The starting design is a 71-residue minibinder with two helices, and it has no well-defined place to sit on its target, a nucleotide kinase. All structures and binding effects described here are computed rather than measured, so they may be mistaken.

Target sequence: MNALDTQVGGSHYKNMRFQPIELISLLGLDFFQGNVVKYVSRHHEKGGREDLDKARHYCQLAMSYGYGRERLPTKAQTARIAVFVSMNSLPAYTAKRFSRLISEGLMCRNWDLAMEIIDEITQGYDAQACSTDN

Starting binder sequence: MSANQEARRFAIQFLEEVLKELAESDGDDDETNEDYRLLAEDLRFLQRMQEEEEERSESNEADDEADEADQ

Each trial mutates the current lead, the best binder design so far, and is compared with it. Mutations carry forward only when a variant becomes the current lead.

Trial 1 makes N4R/F45Y, adding a positive charge to helix 1 and a ring hydroxyl to helix 2. Neither Asn4 nor Phe45 has known contacts. The variant is a poorer predicted binder, and with its placement also uncertain, no contact explains why.

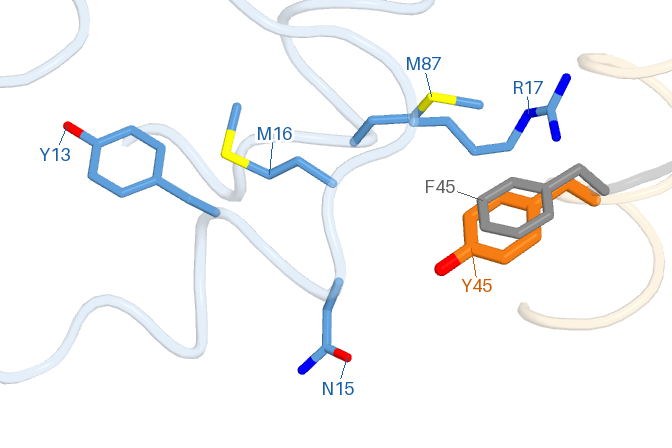
F45Y, with the old side chain gray, the new one orange, and target residues including Tyr13, Met16 and Met87 blue. Each close-up shows one of several predicted models, with close polar atoms joined by dashes; some don't hold up in repeat predictions, and the text doesn't count them.

Trial 2, F45S/L46T, replaces two hydrophobic neighbors on helix 2, both without defined partners, with small polar residues. The pair is expected to reduce affinity. The binder stays unplaced, so the loss of useful nonpolar surface is only a guess at the cause.

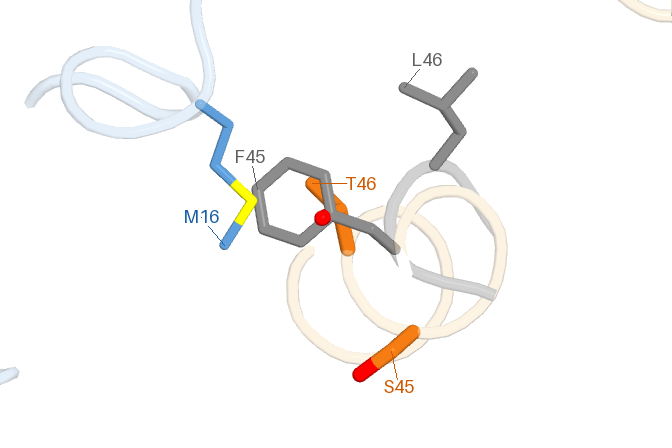
F45S/L46T, shown with target Met16.

In trial 3, E21D/L46F shortens an acid on helix 1 and puts an aromatic ring on helix 2, again at positions with no known contacts. This design comes out behind in the prediction and offers no reliable interface to interpret.

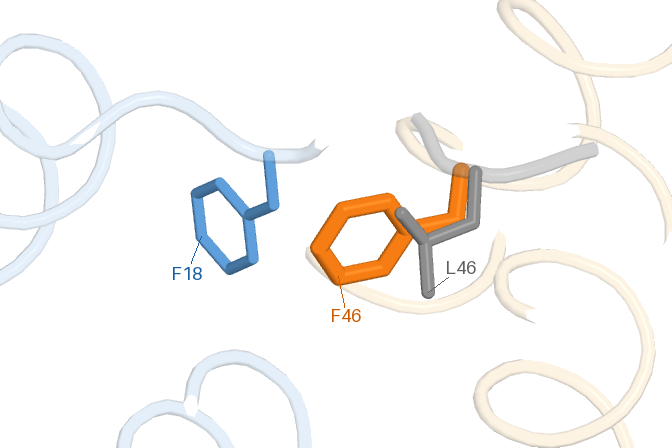
L46F, shown with target Phe18.

Trial 4 tries D42E/R48Q on helix 2, lengthening one acid and removing a positive charge. What Asp42 and Arg48 touch is unknown. The variant is less likely to bind, by the model, for reasons its uncertain placement cannot reveal.

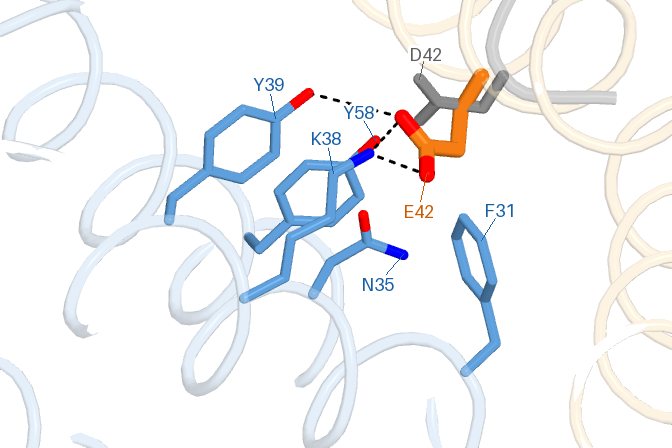
D42E, with target Phe31, Asn35, Lys38, Tyr39 and Tyr58.

Trial 5 applies A3N/A7I/F14Q/F45Y to the still unplaced starting design, enlarging two alanines and making two phenylalanine positions more polar. The combination is expected to enhance affinity and becomes the current lead. A defined interface now appears. Binder Asn3 hydrogen-bonds to the backbone of target Leu90 and rests against Ala92. Ile7 lies on target Val85 and Ser86, Gln14 on target Ala79, and Tyr45 against target Tyr13 and Met87. Positions 3, 7 and 14 share a face of helix 1, so the mutations plausibly build one continuous binding strip. None can be credited alone, and F45Y was also part of the unsuccessful first trial.

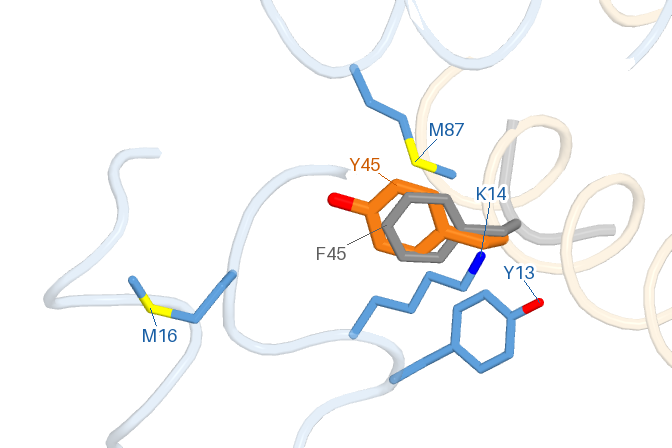
F45Y, with target Tyr13, Lys14, Met16 and Met87.

Trial 6, D35H/R48H, swaps two charged residues for histidine. Asp35 has no lasting contact, and Arg48 only grazes target Tyr13. The result is a much poorer predicted binder that loses its defined position. Such sparse contacts do not explain so large an effect.

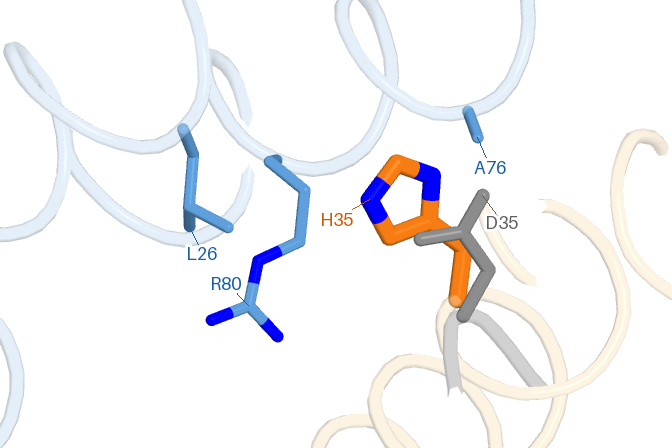
D35H, with target Leu26, Ala76 and Arg80.

Trial 7 makes R8G/D35Y/D42E. Arg8 brushes target Ser86, Asp35 has no regular partner, and Asp42 forms a salt bridge with target Lys14 while leaning on Val83. The variant falls far behind in the prediction, with no dependable placement. Glycine tends to destabilize helices, and a longer acid could upset the salt bridge, but these possibilities cannot be separated.

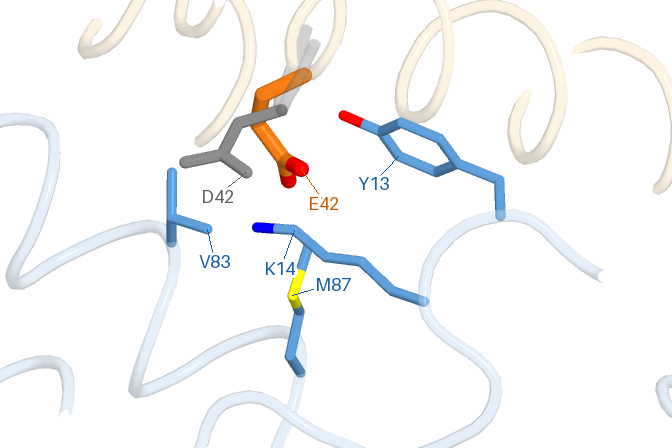
D42E, with target Tyr13, Lys14, Val83 and Met87.

In trial 8, V18Y/L38Q changes a valine that sits against target Lys75 and Ala76 and a leucine that just reaches target Leu26 and Arg80. These mutations are expected to reduce affinity sharply, and the binder no longer settles on a site. A tyrosine ring may be too large for the space that valine fills, though the trial does not isolate it.

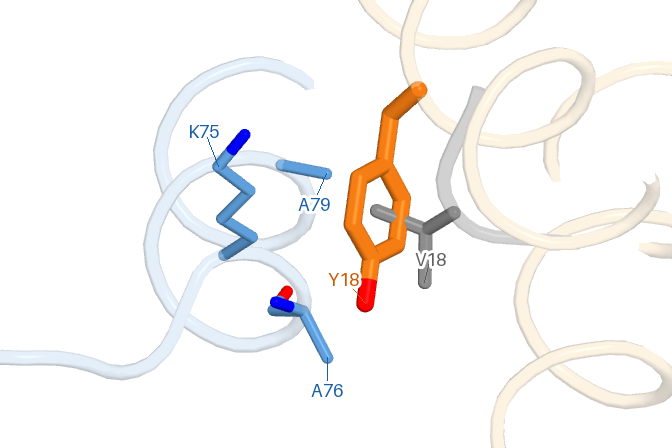
V18Y, with target Lys75, Ala76 and Ala79.

Trial 9 is N4Q/L15A/L39E. Asn4 lightly touches target Ser89, Leu15 rests on target Val83, and Leu39 lies along target Arg80. By the model, binding becomes far less likely, and the interface is no longer defined. Glutamate near arginine might look attractive, but arginine also has a nonpolar stem that suits leucine. Removing two leucines may weaken packing both against the target and between the binder's helices.

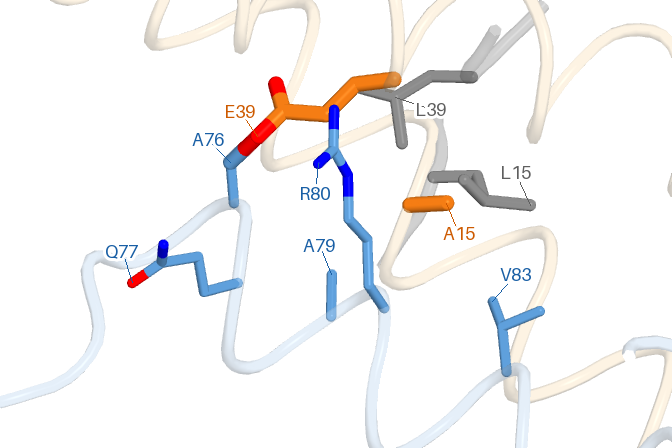
L15A/L39E, with target Ala76, Gln77, Ala79, Arg80 and Val83.

Trial 10, L15V/E68D, trims one carbon from each of two side chains. Leu15 contacts target Val83, while Glu68 has no steady partner. This is a far better predicted binder, and it becomes the current lead. Val15 only skims target Ala79 and Val83, but binder Asp35 now meets target Ala76, and the salt bridge from Asp42 goes to target Arg80. A shorter side chain at 15 may let the helices seat differently, with valine keeping some bulk that alanine lacks. Position 15 is the likelier cause given its location, although E68D could contribute.

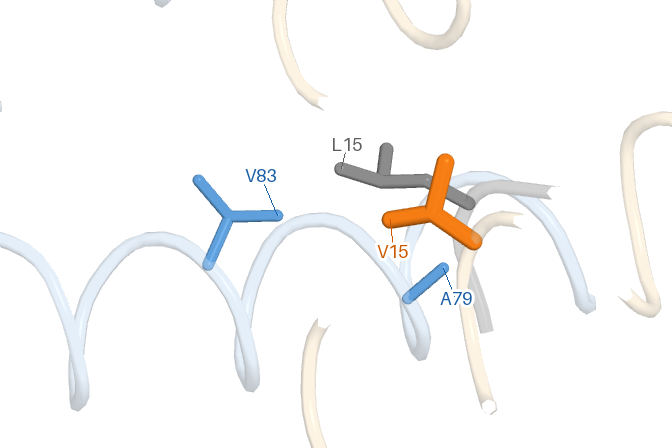
L15V, with target Ala79 and Val83.

Trial 11 introduces N3T/V15L/V18N/L46N. Asn3 lies against target Ala92 and Val18 against target Lys75 and Ala76. Val15 has its light contacts, and Leu46 grazes target Val83 and Ser86. The design comes out far behind in the prediction and cannot be placed reliably. Restoring Leu15 may undo the new seating, while two asparagines replace nonpolar surface with a residue that is poor at forming helices.

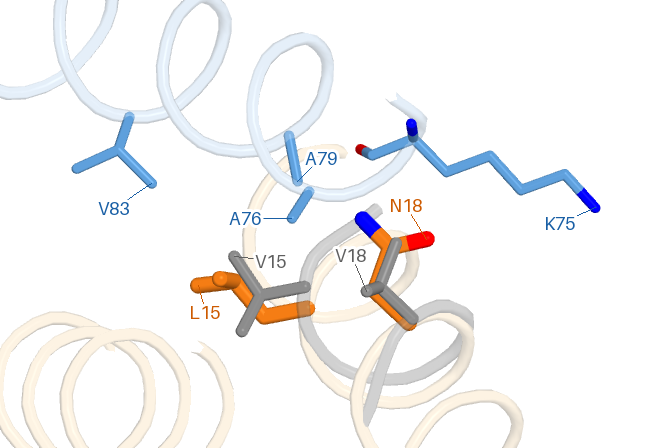
V15L/V18N, with target Lys75, Ala76, Ala79 and Val83.

Trial 12 makes N3S/I7Q/D42E/R48N. Asn3 contacts target Ala92, Ile7 sits among target Val85, Ser86 and Ala95, and Asp42 engages target Arg80 and Val83. Arg48 has no steady contact. The set is expected to reduce affinity. Ser3 scarcely reaches target Ala92, and binder Gln14 loses target Ala82. Yet Gln7 keeps the old contacts and adds a hydrogen bond to the target's Leu90 backbone, while Glu42 keeps the salt bridge and reaches target Met87. Added contacts need not help: burying an amide in a largely nonpolar patch may cost more than its hydrogen bond repays.

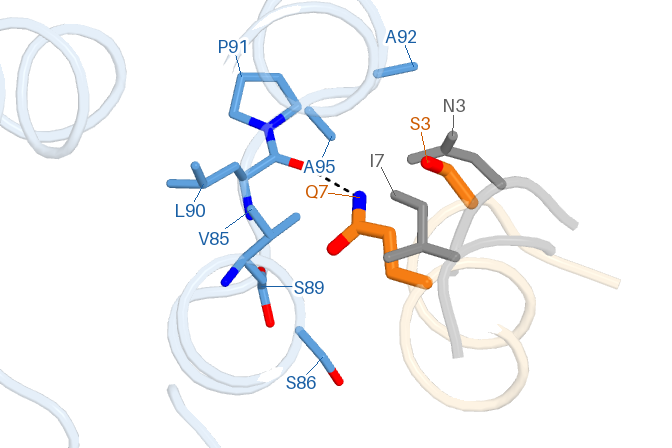
N3S/I7Q, with target residues including Val85, Ser86, Leu90, Ala92 and Ala95.

In trial 13, Q14F/L38S/D42Q alters a glutamine lying on target Ala79 and Ala82, a leucine brushing target Arg80, and the aspartate paired with that arginine. The variant is a poorer predicted binder. It shifts on the target, with Phe14 against target Lys75, Thr78 and Ala79. Ser38 and Gln42 hydrogen-bond to target Arg80, and binder Asp35 takes over the salt bridge. Meanwhile Asn3 loses target Ala92, and Ile7 loses target Val85 and Ala95. Loosening the start of helix 1 probably outweighs the new polar contacts.

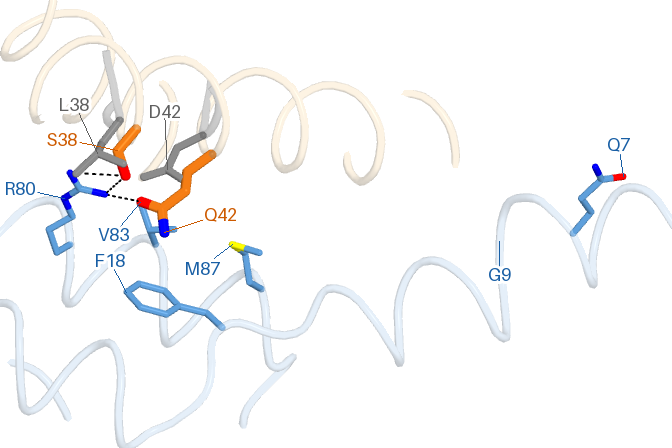
L38S/D42Q, with target residues including Phe18, Arg80, Val83 and Met87.

Trial 14, A11W/D42Y, places aromatic rings where Ala11 meets target Ala82 and where Asp42 meets target Arg80 and Val83. The model finds this design much less likely to bind and gives it no clear position. Tryptophan probably cannot fit where a methyl group already reaches the target, and tyrosine cannot preserve the salt bridge.

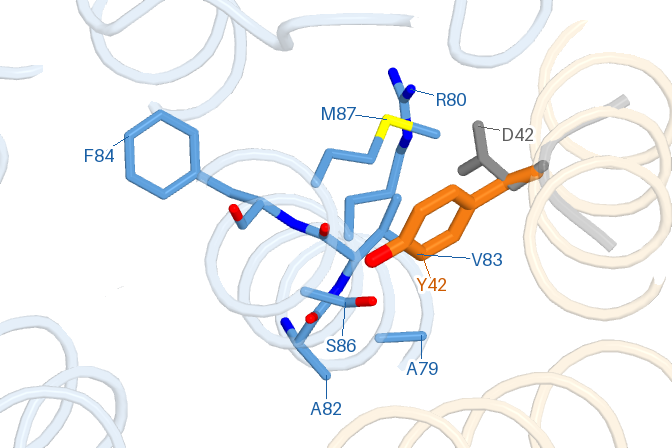
D42Y, with target residues including Arg80, Val83, Phe84 and Met87.

Trial 15 tries N4K/I7K/V18A/L46Y. Ile7 occupies the target's Val85, Ser86 and Ala95 patch, and Val18 rests on target Lys75 and Ala76. Asn4 grazes target Ser89, as Leu46 does target Val83 and Ser86. The mutations are expected to reduce affinity greatly, and no reliable interface remains. A charge at 7 and a smaller side chain at 18 could weaken both ends of helix 1 at once.

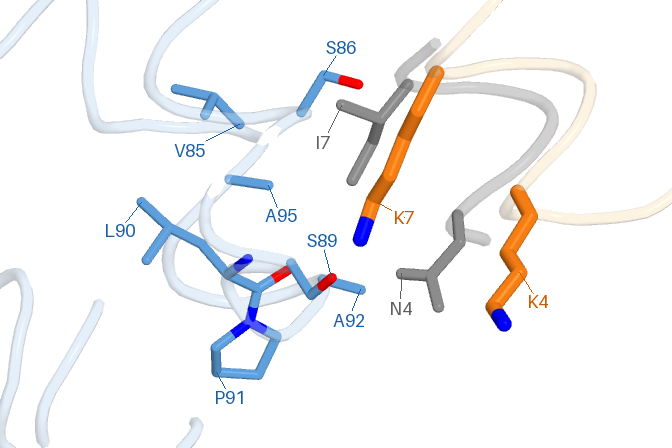
N4K/I7K, with target residues including Val85, Ser86, Ser89 and Ala95.

Trial 16 is I7L/L38Q/M49V. Ile7 holds the same patch, Leu38 just reaches target Arg80, and Met49 has no lasting contact. The variant comes out ahead in the prediction and becomes the current lead. Leu7 retains target Val85, Ser86 and Ala95, while Gln38 both lies against target Arg80 and hydrogen-bonds to it. Binder Asn3 regains its bond to the target's Leu90 backbone, and Ala11 reaches target Val83. Leucine may seat helix 1 more comfortably, and glutamine can complement both the stem and the polar tip of arginine. L38Q also appeared in trial 8, which points to V18Y as the likelier problem there, although the backgrounds differ.

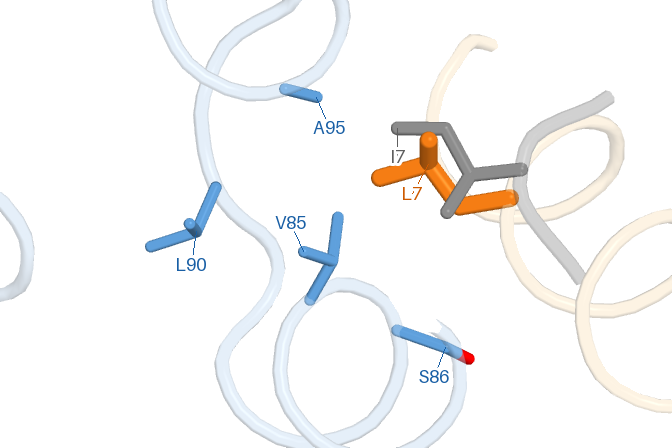
I7L, with target Val85, Ser86, Leu90 and Ala95.

Trial 17 applies N3A/N4K/F10Y/Q14F to helix 1. Asn3 engages target Leu90 and Ala92, Asn4 brushes target Ser89, Phe10 covers target Ala82, and Gln14 spans target Ala79 and Ala82. Binding is less likely, by the model. Ala3 has no steady contact, Lys4 still only brushes target Ser89, and Tyr10 hardly reaches target Ala82. Phe14 lies on target Thr78 and Ala79, and Ala11 loses target Val83. The missing hydrogen bond and thinner packing are plausible causes.

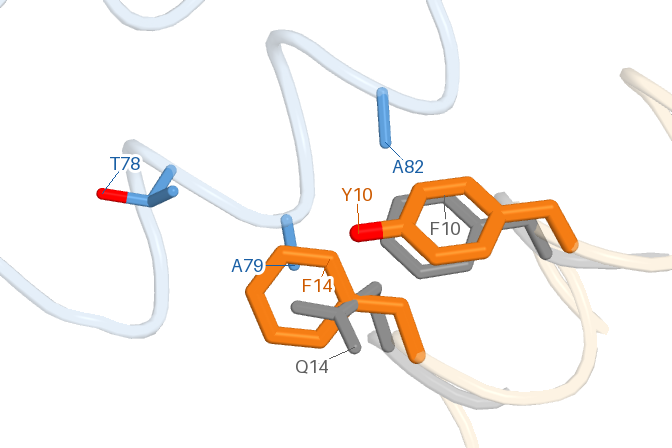
F10Y/Q14F, with target Thr78, Ala79 and Ala82.

Trial 18 makes N3Y/Q14V/Y45Q/E52H. Asn3 and Gln14 start with the same partners as in trial 17, Tyr45 lies on target Met16 and Met87, and Glu52 touches target Tyr13. This is a poorer predicted binder. Tyr3 hydrogen-bonds to the target backbone at Leu90 and Ala92 and rests on Pro91 and Ala92. However, Val14 keeps only target Ala79, Gln45 keeps only target Met87, His52 has no steady contact, and Ala11 loses target Val83. These scattered losses may mask a local benefit at position 3.

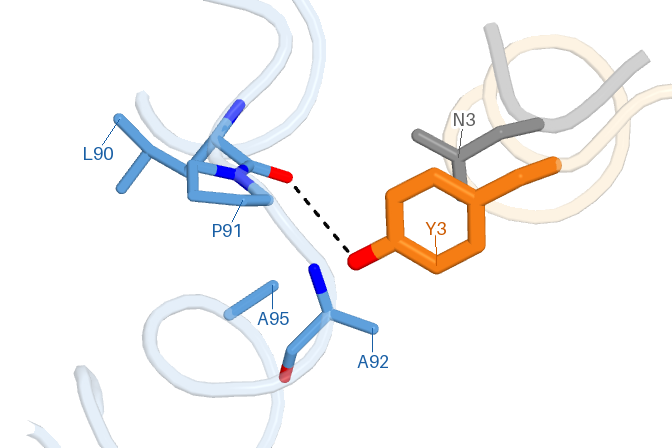
N3Y, with target Leu90, Pro91, Ala92 and Ala95.

The best design overall is the one from trial 16. It carries A3N/A7L/F14Q/L15V/L38Q/F45Y/M49V/E68D, has a confidently modelled interface, and is a far better predicted binder than the starting design.

Final binder sequence: MSNNQELRRFAIQQVEEVLKELAESDGDDDETNEDYRQLAEDLRYLQRVQEEEEERSESNEADDEADDADQ

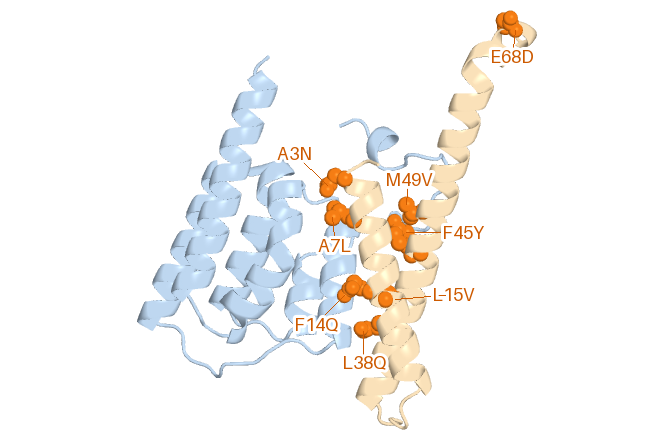
The final complex, with the target pale blue, the binder pale orange, and side chains that differ from the start as orange spheres.

For this target, the predictions favor two helices laid against the stretch from target Lys75 to Ala95. Since mutations always came in groups, preferences at single positions are inferences. On helix 1, they favor a hydrogen-bonding residue such as Asn3 for the target's Leu90 backbone and an aliphatic one such as Leu7 for target Val85 and Ala95. Binder Phe10, Ala11, Gln14 and Val18 then cover the target's alanine-rich helix, with a compact Val15 alongside and Glu21 pairing with target Lys75.

On helix 2, the favored design surrounds target Arg80 with an amide at 38, a leucine at 39 and a short acid at 42. Asp35 meets target Ala76, Leu46 covers target Val83, the Tyr45 ring spans target Met16 and Met87, and Arg48 and Glu52 hold target Tyr13. The predictions disfavor combinations that put bulky rings at binder positions 11, 14, 18 or 42, polar or charged residues at 7, 18, 39 or 46, or glycine within helix 1, as well as those that gain a hydrogen bond at the expense of packing elsewhere.